A lysine on a loop of bovine active breakpoint cluster region-related protein (ABR) meets two acidic side chains and two tyrosines of our starting antibody Fv. All structures and binding effects here are model predictions, and experiments might disagree.

Target: VKISVVTKRERSKVPYIVRQCVEEVEKRGIEEVGIYRISGVATDIQALKAVFDANNKDILLMLSDMDINAIAGTLKLYFRELPEPLLTDRLYPAFMEGIALSDPAAKENCMMHLLRSLPDPNLITFLFLLEHLKRVAEKEPVNKMSLHNLATVFGPTLLRPSEVESKAHLTSAADIWSHDVMAQVQVLLYYLQHPPISF

Starting design: VH: EVQLVQSGGGLVKPGGSLRLSCAASGFTFSDYYMNWVRQAPGKGLEWVSYISYSGDYTDYADSVKGRFTISRDNAKNSLYLQMNSLRAEDTAVYYCARELVLSNYYDAFDIWGQGTMVTVSS VL: DIQMTQSPSSVSASIGDRVTITCRASQSISSYLNWYQQKPGKAPKLLIYAASSLQSGVPSRFSGSGSGTYFTLTISSLQAEDFAVYFCQQYYSTPYTFGGGTKVDIK

The two are predicted to dock like this:
């Protein structure tokens, strides 16, 4: 289900699953070594995802009792399973071009313009996640997660080519695919290092 | 200085229409969601509507849905509320409010207009 | 819709008193709660956002706490300028709803 449909249905600016998973990680996971890098138990992740999809009243109890790496894994799974990536597949080529710009002022103007080109639900959810990841990285001495580590985890998850574009590249060398993954990481890292102007 | 200056209130008969305006200055208007909140005389606050940065996303209180339309003109730094099919229960002071855009789990109305009175009576 | 219930509806207090106002939500709203102050004839003024975060320019005698369904606003030492009506407001989902207000009057 597209994120704009979810936020309209829920009458909130950020999807409930995103808000709840982030809140729990903020409460119990900010000092967890390897948070977001360490995989939670797959059956726990699927069970929690199913409870969210069903809007089960047990969500809050399940969150409080569940291993924090499974909650982090559920958040990653949510973004990975979106029918369109958070930063959209339509803007994917523009993000790839923008991050490759050599002039710092041109790059900043382009990258900030791209954010403002996102649908509002996508933009708000991205900013929400970005601030959370910055807070996780602030605790790097304890949790061992740098900005770069977090960008590696989330970059390819949030910014992916379309299924059509991915198939067009299947006949390309694996090096081209690897180059795209590095660029996806650099896009997210850029925003973690150069946060958008505060409101 | 950051300001929201309102206009367009007045007296109108039931079934009538009125358009409220809210002019923004001192900040980048297009960076903020905007809201209307109303307060009937001697009563509490009631949220009416919001509009997103671009204007593409809106929502309304059930009591006004279908009768009120929120809009914005970012080139003019202006917010509007078109009110149609007005009823006596729409009588209130109407406030426009700037919404802090979330990056840290919060939406709050940090800047308010001065309010404009709308009276719906025969 | 999420109902916000404030108590008390009014309180009479003297300068220097500690005043506590409570707000209950009909369902969990996490920490998505704001507090506003409103003086007669004036627009509301934001005091607290995210349940406990103090807005810029608001005196430190104001504090907020709570999460889930139960929230408090505390004025640690009431001042003359603090006599007003106070509203909580949830922003967990629309319609954004306000409590009924608490009037703080001079004793």
């Amino acid at each position: 289900v597209k994120i704009s449909v979810v936020t309209k249905r829920e009458r909130s600016k950020v999807p409930y699953i995103v808000r709840q998973c982030v809140e729990e990680v903020e409460k119990r996971g900010i000092e967890e070594v390897g948070i977001y890098r360490i995989s939670g138990v797959a059956t726990d992740i699927q069970a929690l995802k199913a409870v969210f999809d069903a809007n089960n009243k047990d969500i809050l109890l399940m969150l409080s009792d569940m291993d924090i790496n499974a909650i982090a894994g559920t958040l990653k799974l949510y973004f990975r399973e979106l029918p369109e990536p958070l930063l959209t597949d339509r803007l994917y080529p523009a993000f790839m071009e923008g991050i490759a710009l050599s002039d710092p002022a041109a790059k900043e103007n382009c990258m900030m313009h791209l954010l403002r080109s996102l649908p509002d639900p996508n933009l708000i959810t991205f900013l929400f996640l970005l601030e959370h990841l910055k807070r996780v990285a602030e605790k790097e001495p304890v949790n061992k997660m740098s900005l770069h580590n977090l960008a590696t985890v989330f970059g390819p998850t949030l910014l992916r080519p379309s299924e059509v574009e991915s198939k067009a590249h299947l006949t390309s060398a694996a090096d081209i695919w690897s180059h795209d993954v590095m660029a996806q990481v650099q896009v997210l890292l850029y925003y973690l290092q150069h946060p958008p102007i505060s409101f | 200085e950051v300001q929201l200056v309102q206009s367009g209130g007045g007296l109108v008969k039931p079934g009538g229409s009125l358009r409220l305006s809210c002019a923004a200055s001192g900040f980048t208007f297009s960076d903020y969601y905007m809201n209307w909140v109303r307060q009937a005389p001697g009563k509490g606050l009631e949220w009416v509507s919001y509009i997103s940065y671009s204007g593409d996303y809106t929502d309304y209180a059930d009591s006004v849905k279908g009768r009120f339309t929120i809009s914005r003109d970012n080139a003019k730094n202006s917010l509007y509320l078109q009110m149609n099919s007005l009823r006596a229960e729409d009588t209130a002071v109407y406030y426009c409010a700037r919404e802090l855009v979330l990056s840290n789990y919060y939406d709050a109305f940090d800047i308010w207009g001065q309010g404009t009175m709308v009276t719906v009576s025969s | 819709d999420i109902q916000m219930t404030q108590s008390p509806s009014s309180v009479s207090a003297s300068i220097g008193d500690r005043v506590t106002i409570t707000c209950r939500a009909s369902q969990s709203i996490s920490s998505y709660l704001n507090w506003y102050q409103q003086k007669p004839g004036k627009a509301p003024k934001l005091l607290i956002y995210a349940a406990s975060s103090l807005q810029s320019g608001v005196p430190s005698r104001f504090s907020g706490s709570g999460s889930g369904t139960y929230f408090t606003l505390t004025i640690s030492s009431l001042q003359a300028e603090d006599f007003a009506v106070y509203f909580c407001q949830q922003y967990y989902s629309t319609p954004y709803t306000f409590g009924g207000g608490t009037k703080v009057d001079i004793k």

Numbering is sequential along each chain. Antibody residues are marked heavy or light; unmarked ones, like that lysine, Lys13, are ABR's.

Problem: Heavy Asp31 salt-bridges Arg116, and heavy Tyr50 grazes Lys13. After mutating heavy aspartate 31 to valine and tyrosine 50 to aspartate, is binding more or less avid?

Solution: Apparently neither; predicted binding holds, and the starting design stays. Both new side chains only brush ABR, but new hydrogen bonds elsewhere may offset the lost bridge.

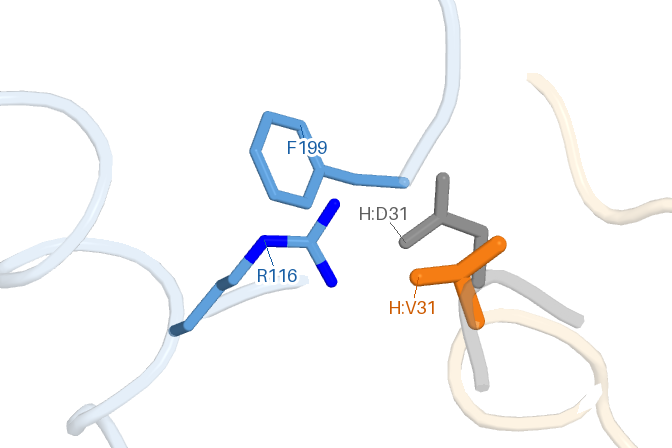
Heavy aspartate 31 to valine near Arg116 and Phe199, with the old side chain gray, the new orange and target residues blue. The close-ups each come from a single predicted structure, whose polar contacts are dashed; the text counts only contacts that most of the models share.

Problem: Heavy Asn104 hydrogen-bonds to Arg135, light Tyr32 rests against Arg19, and light Asn34 has no steady contact. Do heavy asparagine 104 to glycine, light tyrosine 32 to tryptophan and light asparagine 34 to alanine raise affinity?

Solution: No, predicted affinity falls. Tryptophan keeps Arg19 and adds Phe128, glycine loses the hydrogen bond, and alanine stays uninvolved. No single culprit emerges.

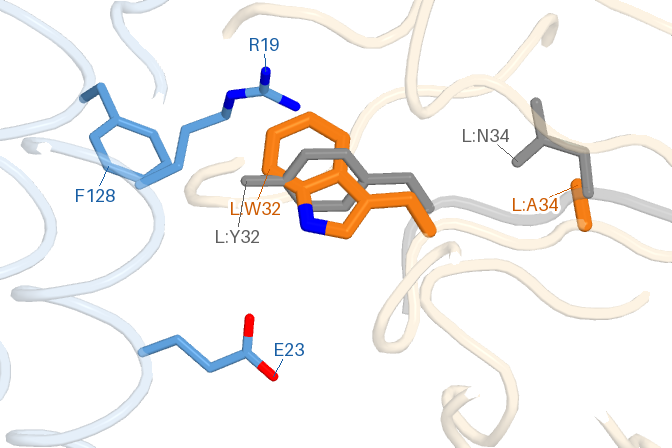
Light tyrosine 32 to tryptophan and asparagine 34 to alanine, with Arg19 and Phe128.

Problem: Light Ser30 hydrogen-bonds to Glu23, while heavy Tyr106 lacks a steady partner. Is a mutant combining light serine 30 to tyrosine, heavy tyrosine 106 to serine and heavy asparagine 104 to glycine likely to gain or lose affinity?

Solution: It probably loses, the model suggests. The new tyrosine lies against Gln20 and Glu23, perhaps too little to repay the lost bonds to Glu23 and Arg135.

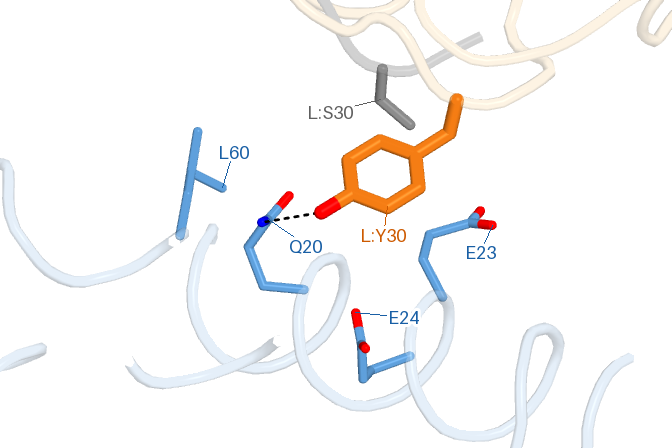
Light serine 30 to tyrosine, beside Gln20 and Glu23.

Problem: Heavy Asp59 salt-bridges Arg11. Would ordering heavy aspartate 59 to tryptophan give me a better binder?

Solution: No, a worse one is predicted. The model cannot place this mutant reliably, but a bulky neutral ring presumably sacrifices the charge pairing.

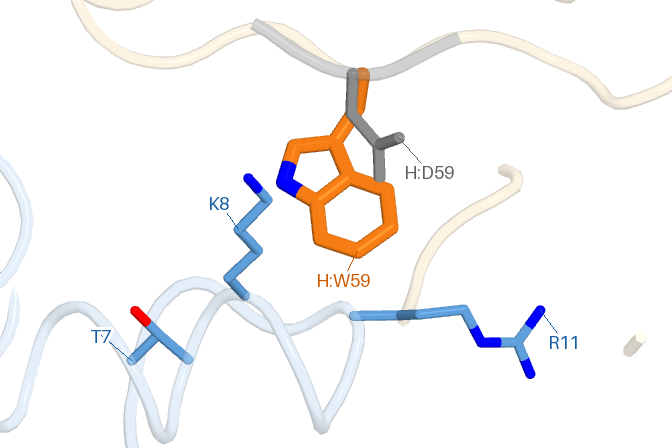
Heavy aspartate 59 to tryptophan, near Lys8 and Arg11.

Problem: Heavy Asp31 and heavy Asn104 still hold Arg116 and Arg135. After heavy aspartate 31 to serine and asparagine 104 to glycine, is binding more or less avid?

Solution: Far more avid, by prediction, and both mutations carry forward. Serine nestles against Phe199 and hydrogen-bonds to its backbone, while glycine skims Leu127. A small hydroxyl group may suit this spot, though neither mutation is tested alone.

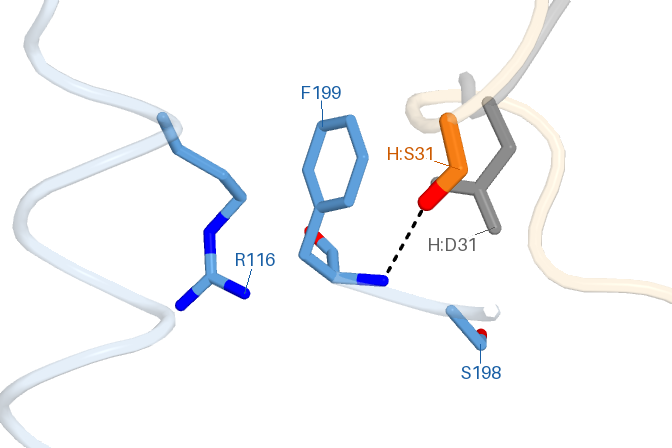
Heavy aspartate 31 to serine, with Arg116 and Phe199.

Problem: Heavy Ser31 holds Phe199, and heavy Ser54 hydrogen-bonds to Asp120, which heavy Asp56 grazes. Are heavy serine 31 to asparagine, serine 54 to arginine and aspartate 56 to serine a gain-of-affinity combination?

Solution: Yes, predicted affinity improves, making this the best design so far. Asparagine leans on Phe199, arginine hydrogen-bonds to Arg116's backbone, and serine makes no steady contact. More positive charge near Asp120 plausibly helps.

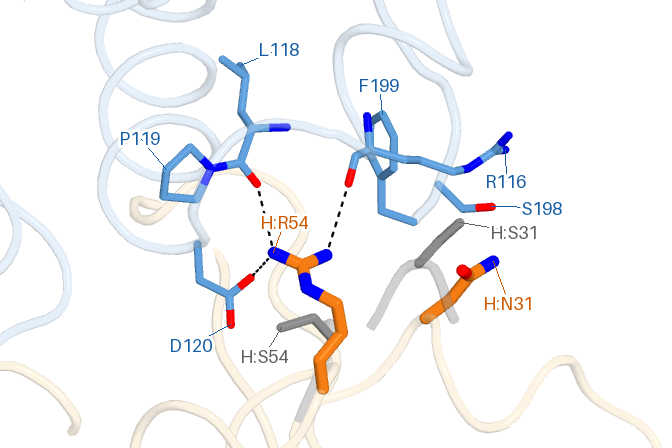
Heavy serine 54 to arginine and serine 31 to asparagine, with Arg116, Asp120 and Phe199.

Problem: Heavy Leu102 brushes Leu127, Ile197 and Ser198; heavy Asp107 salt-bridges Lys13. Are heavy leucine 102 to proline and aspartate 107 to glutamate likely to raise or lower affinity?

Solution: Likely neither; computed affinity holds, and the pair is set aside. Proline grazes Ile124 and Leu127, while the longer acid reaches Arg19, seemingly trading one bridge for another.

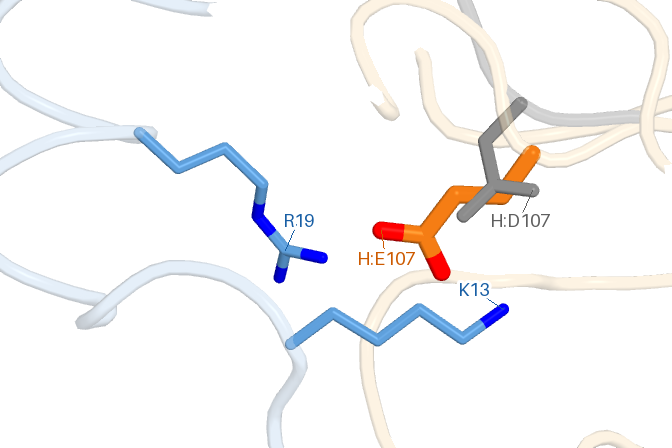
Heavy aspartate 107 to glutamate, with Lys13 and Arg19, the old binder overlaid on the new pose.

Problem: Heavy Asn31 touches Phe199, heavy Val101 meets Lys13 and Ile124, and heavy Leu102 sits loosely. Would heavy asparagine 31 to serine, valine 101 to isoleucine and leucine 102 to proline give me a better binder?

Solution: No, the prediction is worse. Serine and proline both meet Phe199, but isoleucine shifts to Glu131, and heavy Arg54 loses Arg116. The extra bulk may displace the loop.

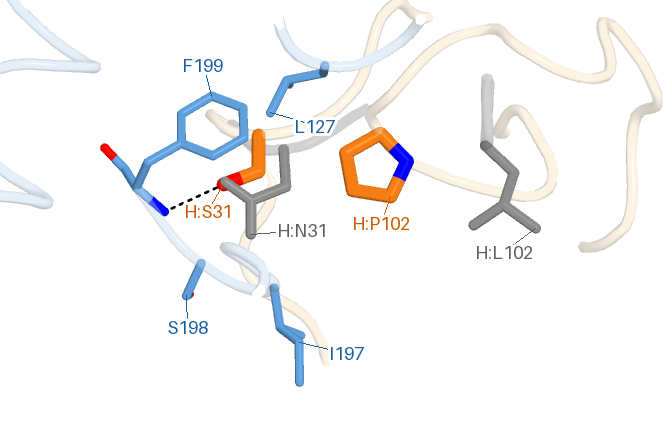
Heavy asparagine 31 to serine and leucine 102 to proline near Phe199, the old binder overlaid on the new pose.

Problem: Heavy Asp107 pairs with Lys13, and light Thr94 hydrogen-bonds to Arg11. After heavy aspartate 107 to glutamate and light threonine 94 to isoleucine, is binding more or less avid?

Solution: Far less avid in the model. Isoleucine keeps a backbone bond to Arg11 but lacks threonine's hydroxyl, and glutamate touches Lys13 with no salt bridge. Losing both polar links may explain the drop.

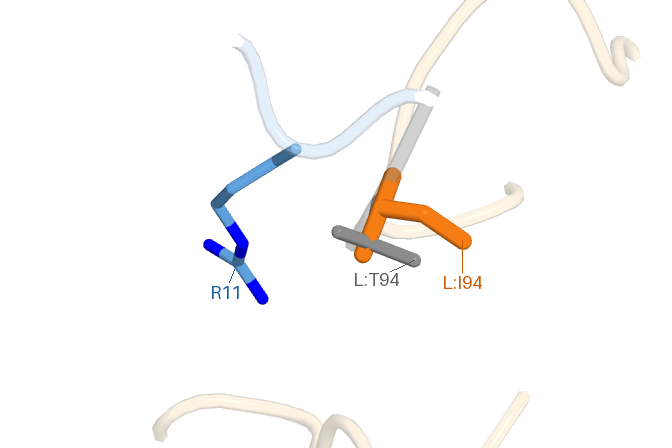
Light threonine 94 to isoleucine, beside Arg11.

Problem: Heavy Val101 still meets Lys13 and Ile124, heavy Leu102 sits loosely, and heavy Asp107 bridges Lys13. Do heavy valine 101 to threonine, leucine 102 to proline and aspartate 107 to glutamate raise affinity?

Solution: Yes, predicted affinity improves slightly, and all three are kept. Proline fits against Ile197 and Phe199, and glutamate bridges Arg19. That pair was neutral earlier, so threonine seems to tip the balance, though it has no steady contact to explain why.

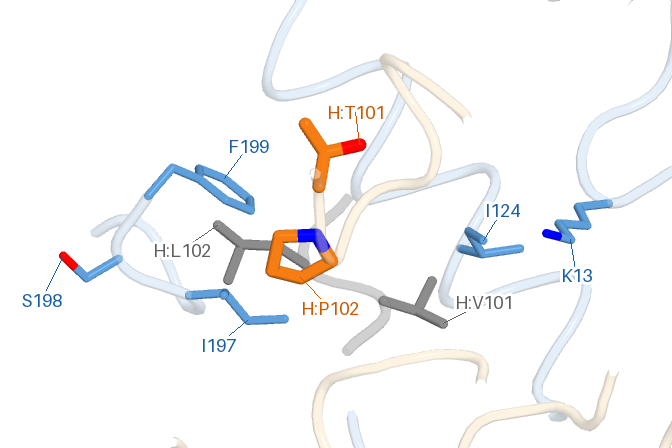
Heavy leucine 102 to proline and valine 101 to threonine, with Ile124, Ile197 and Phe199.

Problem: Heavy Asn31 now hydrogen-bonds to Arg116, heavy Thr101 is unengaged, and heavy Glu107 bridges Arg19. Is affinity likely to rise or fall with heavy asparagine 31 to serine, threonine 101 to valine and glutamate 107 to aspartate?

Solution: It is predicted to fall. Serine takes Phe199, valine grazes Glu131, and aspartate returns to Lys13. Losing threonine, or light Tyr32's bond to Glu23, may contribute.

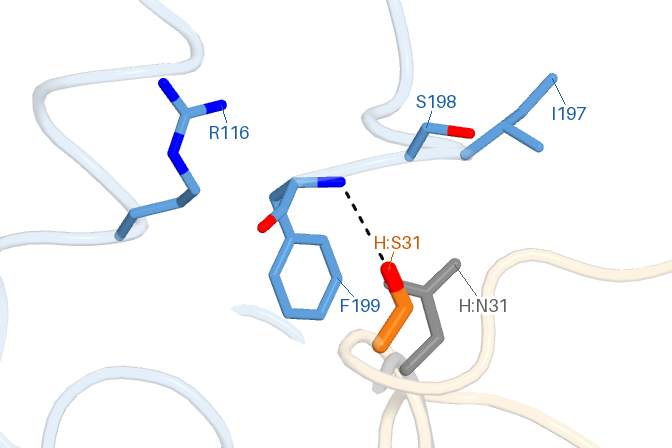
Heavy asparagine 31 to serine, near Arg116 and Phe199.

Problem: Would ordering heavy asparagine 31 to serine alone, replacing Arg116's partner, give me a better binder?

Solution: No, an equivalent one is predicted, so asparagine stays. Serine's bond to Phe199's backbone appears a fair exchange.

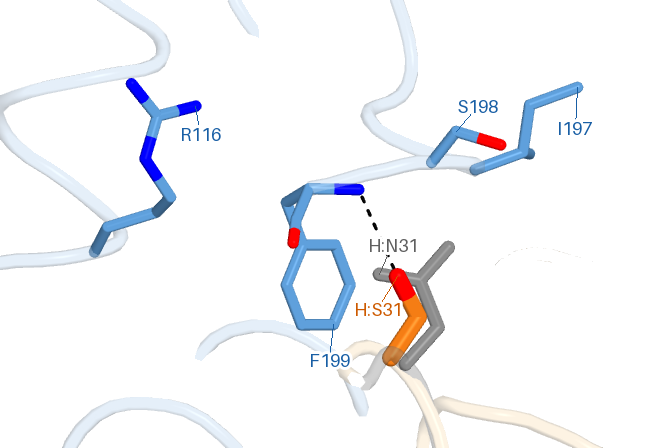
Heavy asparagine 31 to serine, with Arg116, Ser198 and Phe199.

Problem: Heavy Ser30 grazes Arg116, heavy Asn31 bonds to it, and heavy Thr101 remains unengaged. After heavy serine 30 to aspartate, asparagine 31 to serine and threonine 101 to valine, is binding more or less avid?

Solution: Far less avid, the model says. Aspartate and serine merely brush Arg116, and valine finds no partner. Heavy Ser103 loses Leu127 and Glu131, suggesting a shifted loop.

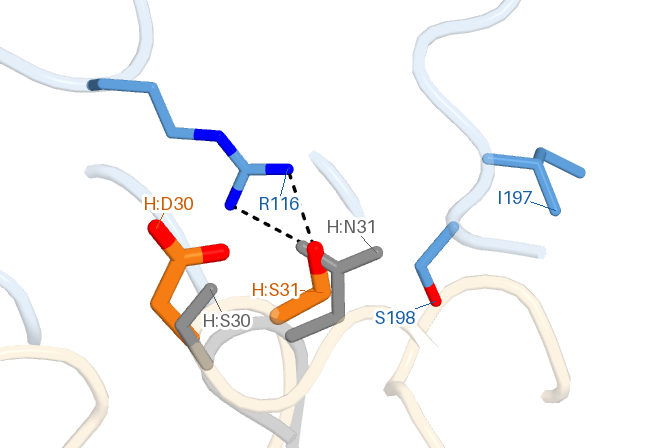
Heavy asparagine 31 to serine and serine 30 to aspartate, near Arg116 and Ser198.

Problem: Heavy Ser103 touches Leu127 and hydrogen-bonds to Glu131. Does heavy serine 103 to threonine, again with heavy asparagine 31 to serine and threonine 101 to valine, raise affinity?

Solution: No, predicted affinity drops sharply. Serine finds Phe199 and valine Ile124, but heavy Thr103 disengages, and heavy Tyr105 loses Glu131 and His132. The added methyl may fit poorly, though its effect is not isolated.

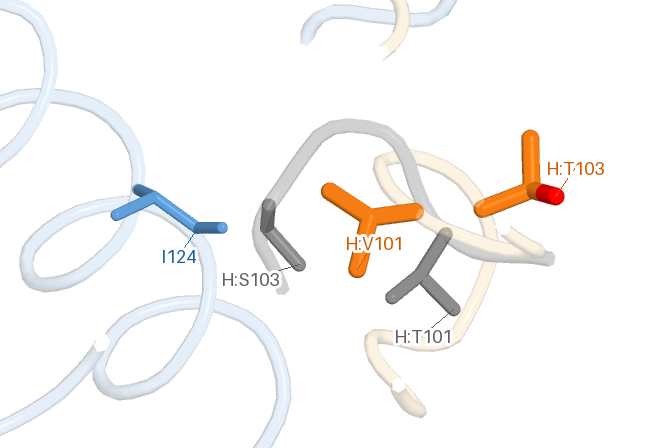
Heavy serine 103 to threonine and threonine 101 to valine, with Ile124, the old binder overlaid on the new pose.

The overall best carries heavy Asn31, Arg54, Ser56, Thr101, Pro102, Gly104 and Glu107. Its interface is confidently modelled, and it is predicted to bind far better than the start.

Final design: VH: EVQLVQSGGGLVKPGGSLRLSCAASGFTFSNYYMNWVRQAPGKGLEWVSYISYRGSYTDYADSVKGRFTISRDNAKNSLYLQMNSLRAEDTAVYYCARELTPSGYYEAFDIWGQGTMVTVSS VL: DIQMTQSPSSVSASIGDRVTITCRASQSISSYLNWYQQKPGKAPKLLIYAASSLQSGVPSRFSGSGSGTYFTLTISSLQAEDFAVYFCQQYYSTPYTFGGGTKVDIK

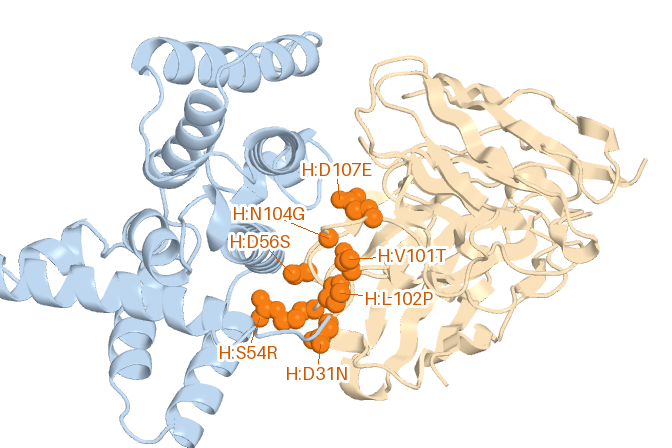
The final complex, with ABR pale blue, the antibody pale orange and mutated side chains as orange spheres.

The predictions favor acids facing ABR's basic residues: heavy Asp59 and Asp62 for the target's Arg11, heavy Glu99 for Lys13, and heavy Glu107 for Arg19. Heavy Arg54 complements Asp120. Tyrosines at heavy 33, 53 and 105 cover helical surfaces around Ile124 and Phe128, while heavy Pro102 meets Ile197 and Phe199.

Elsewhere they favor small polar side chains: asparagine or serine at heavy 31, threonine at heavy 101 and light 94, and serine at heavy 103. They argue against tryptophan at heavy 59 and, less certainly because the mutations came in groups, against aspartate at heavy 30, branching at heavy 103, and hydrophobic replacements for those threonines.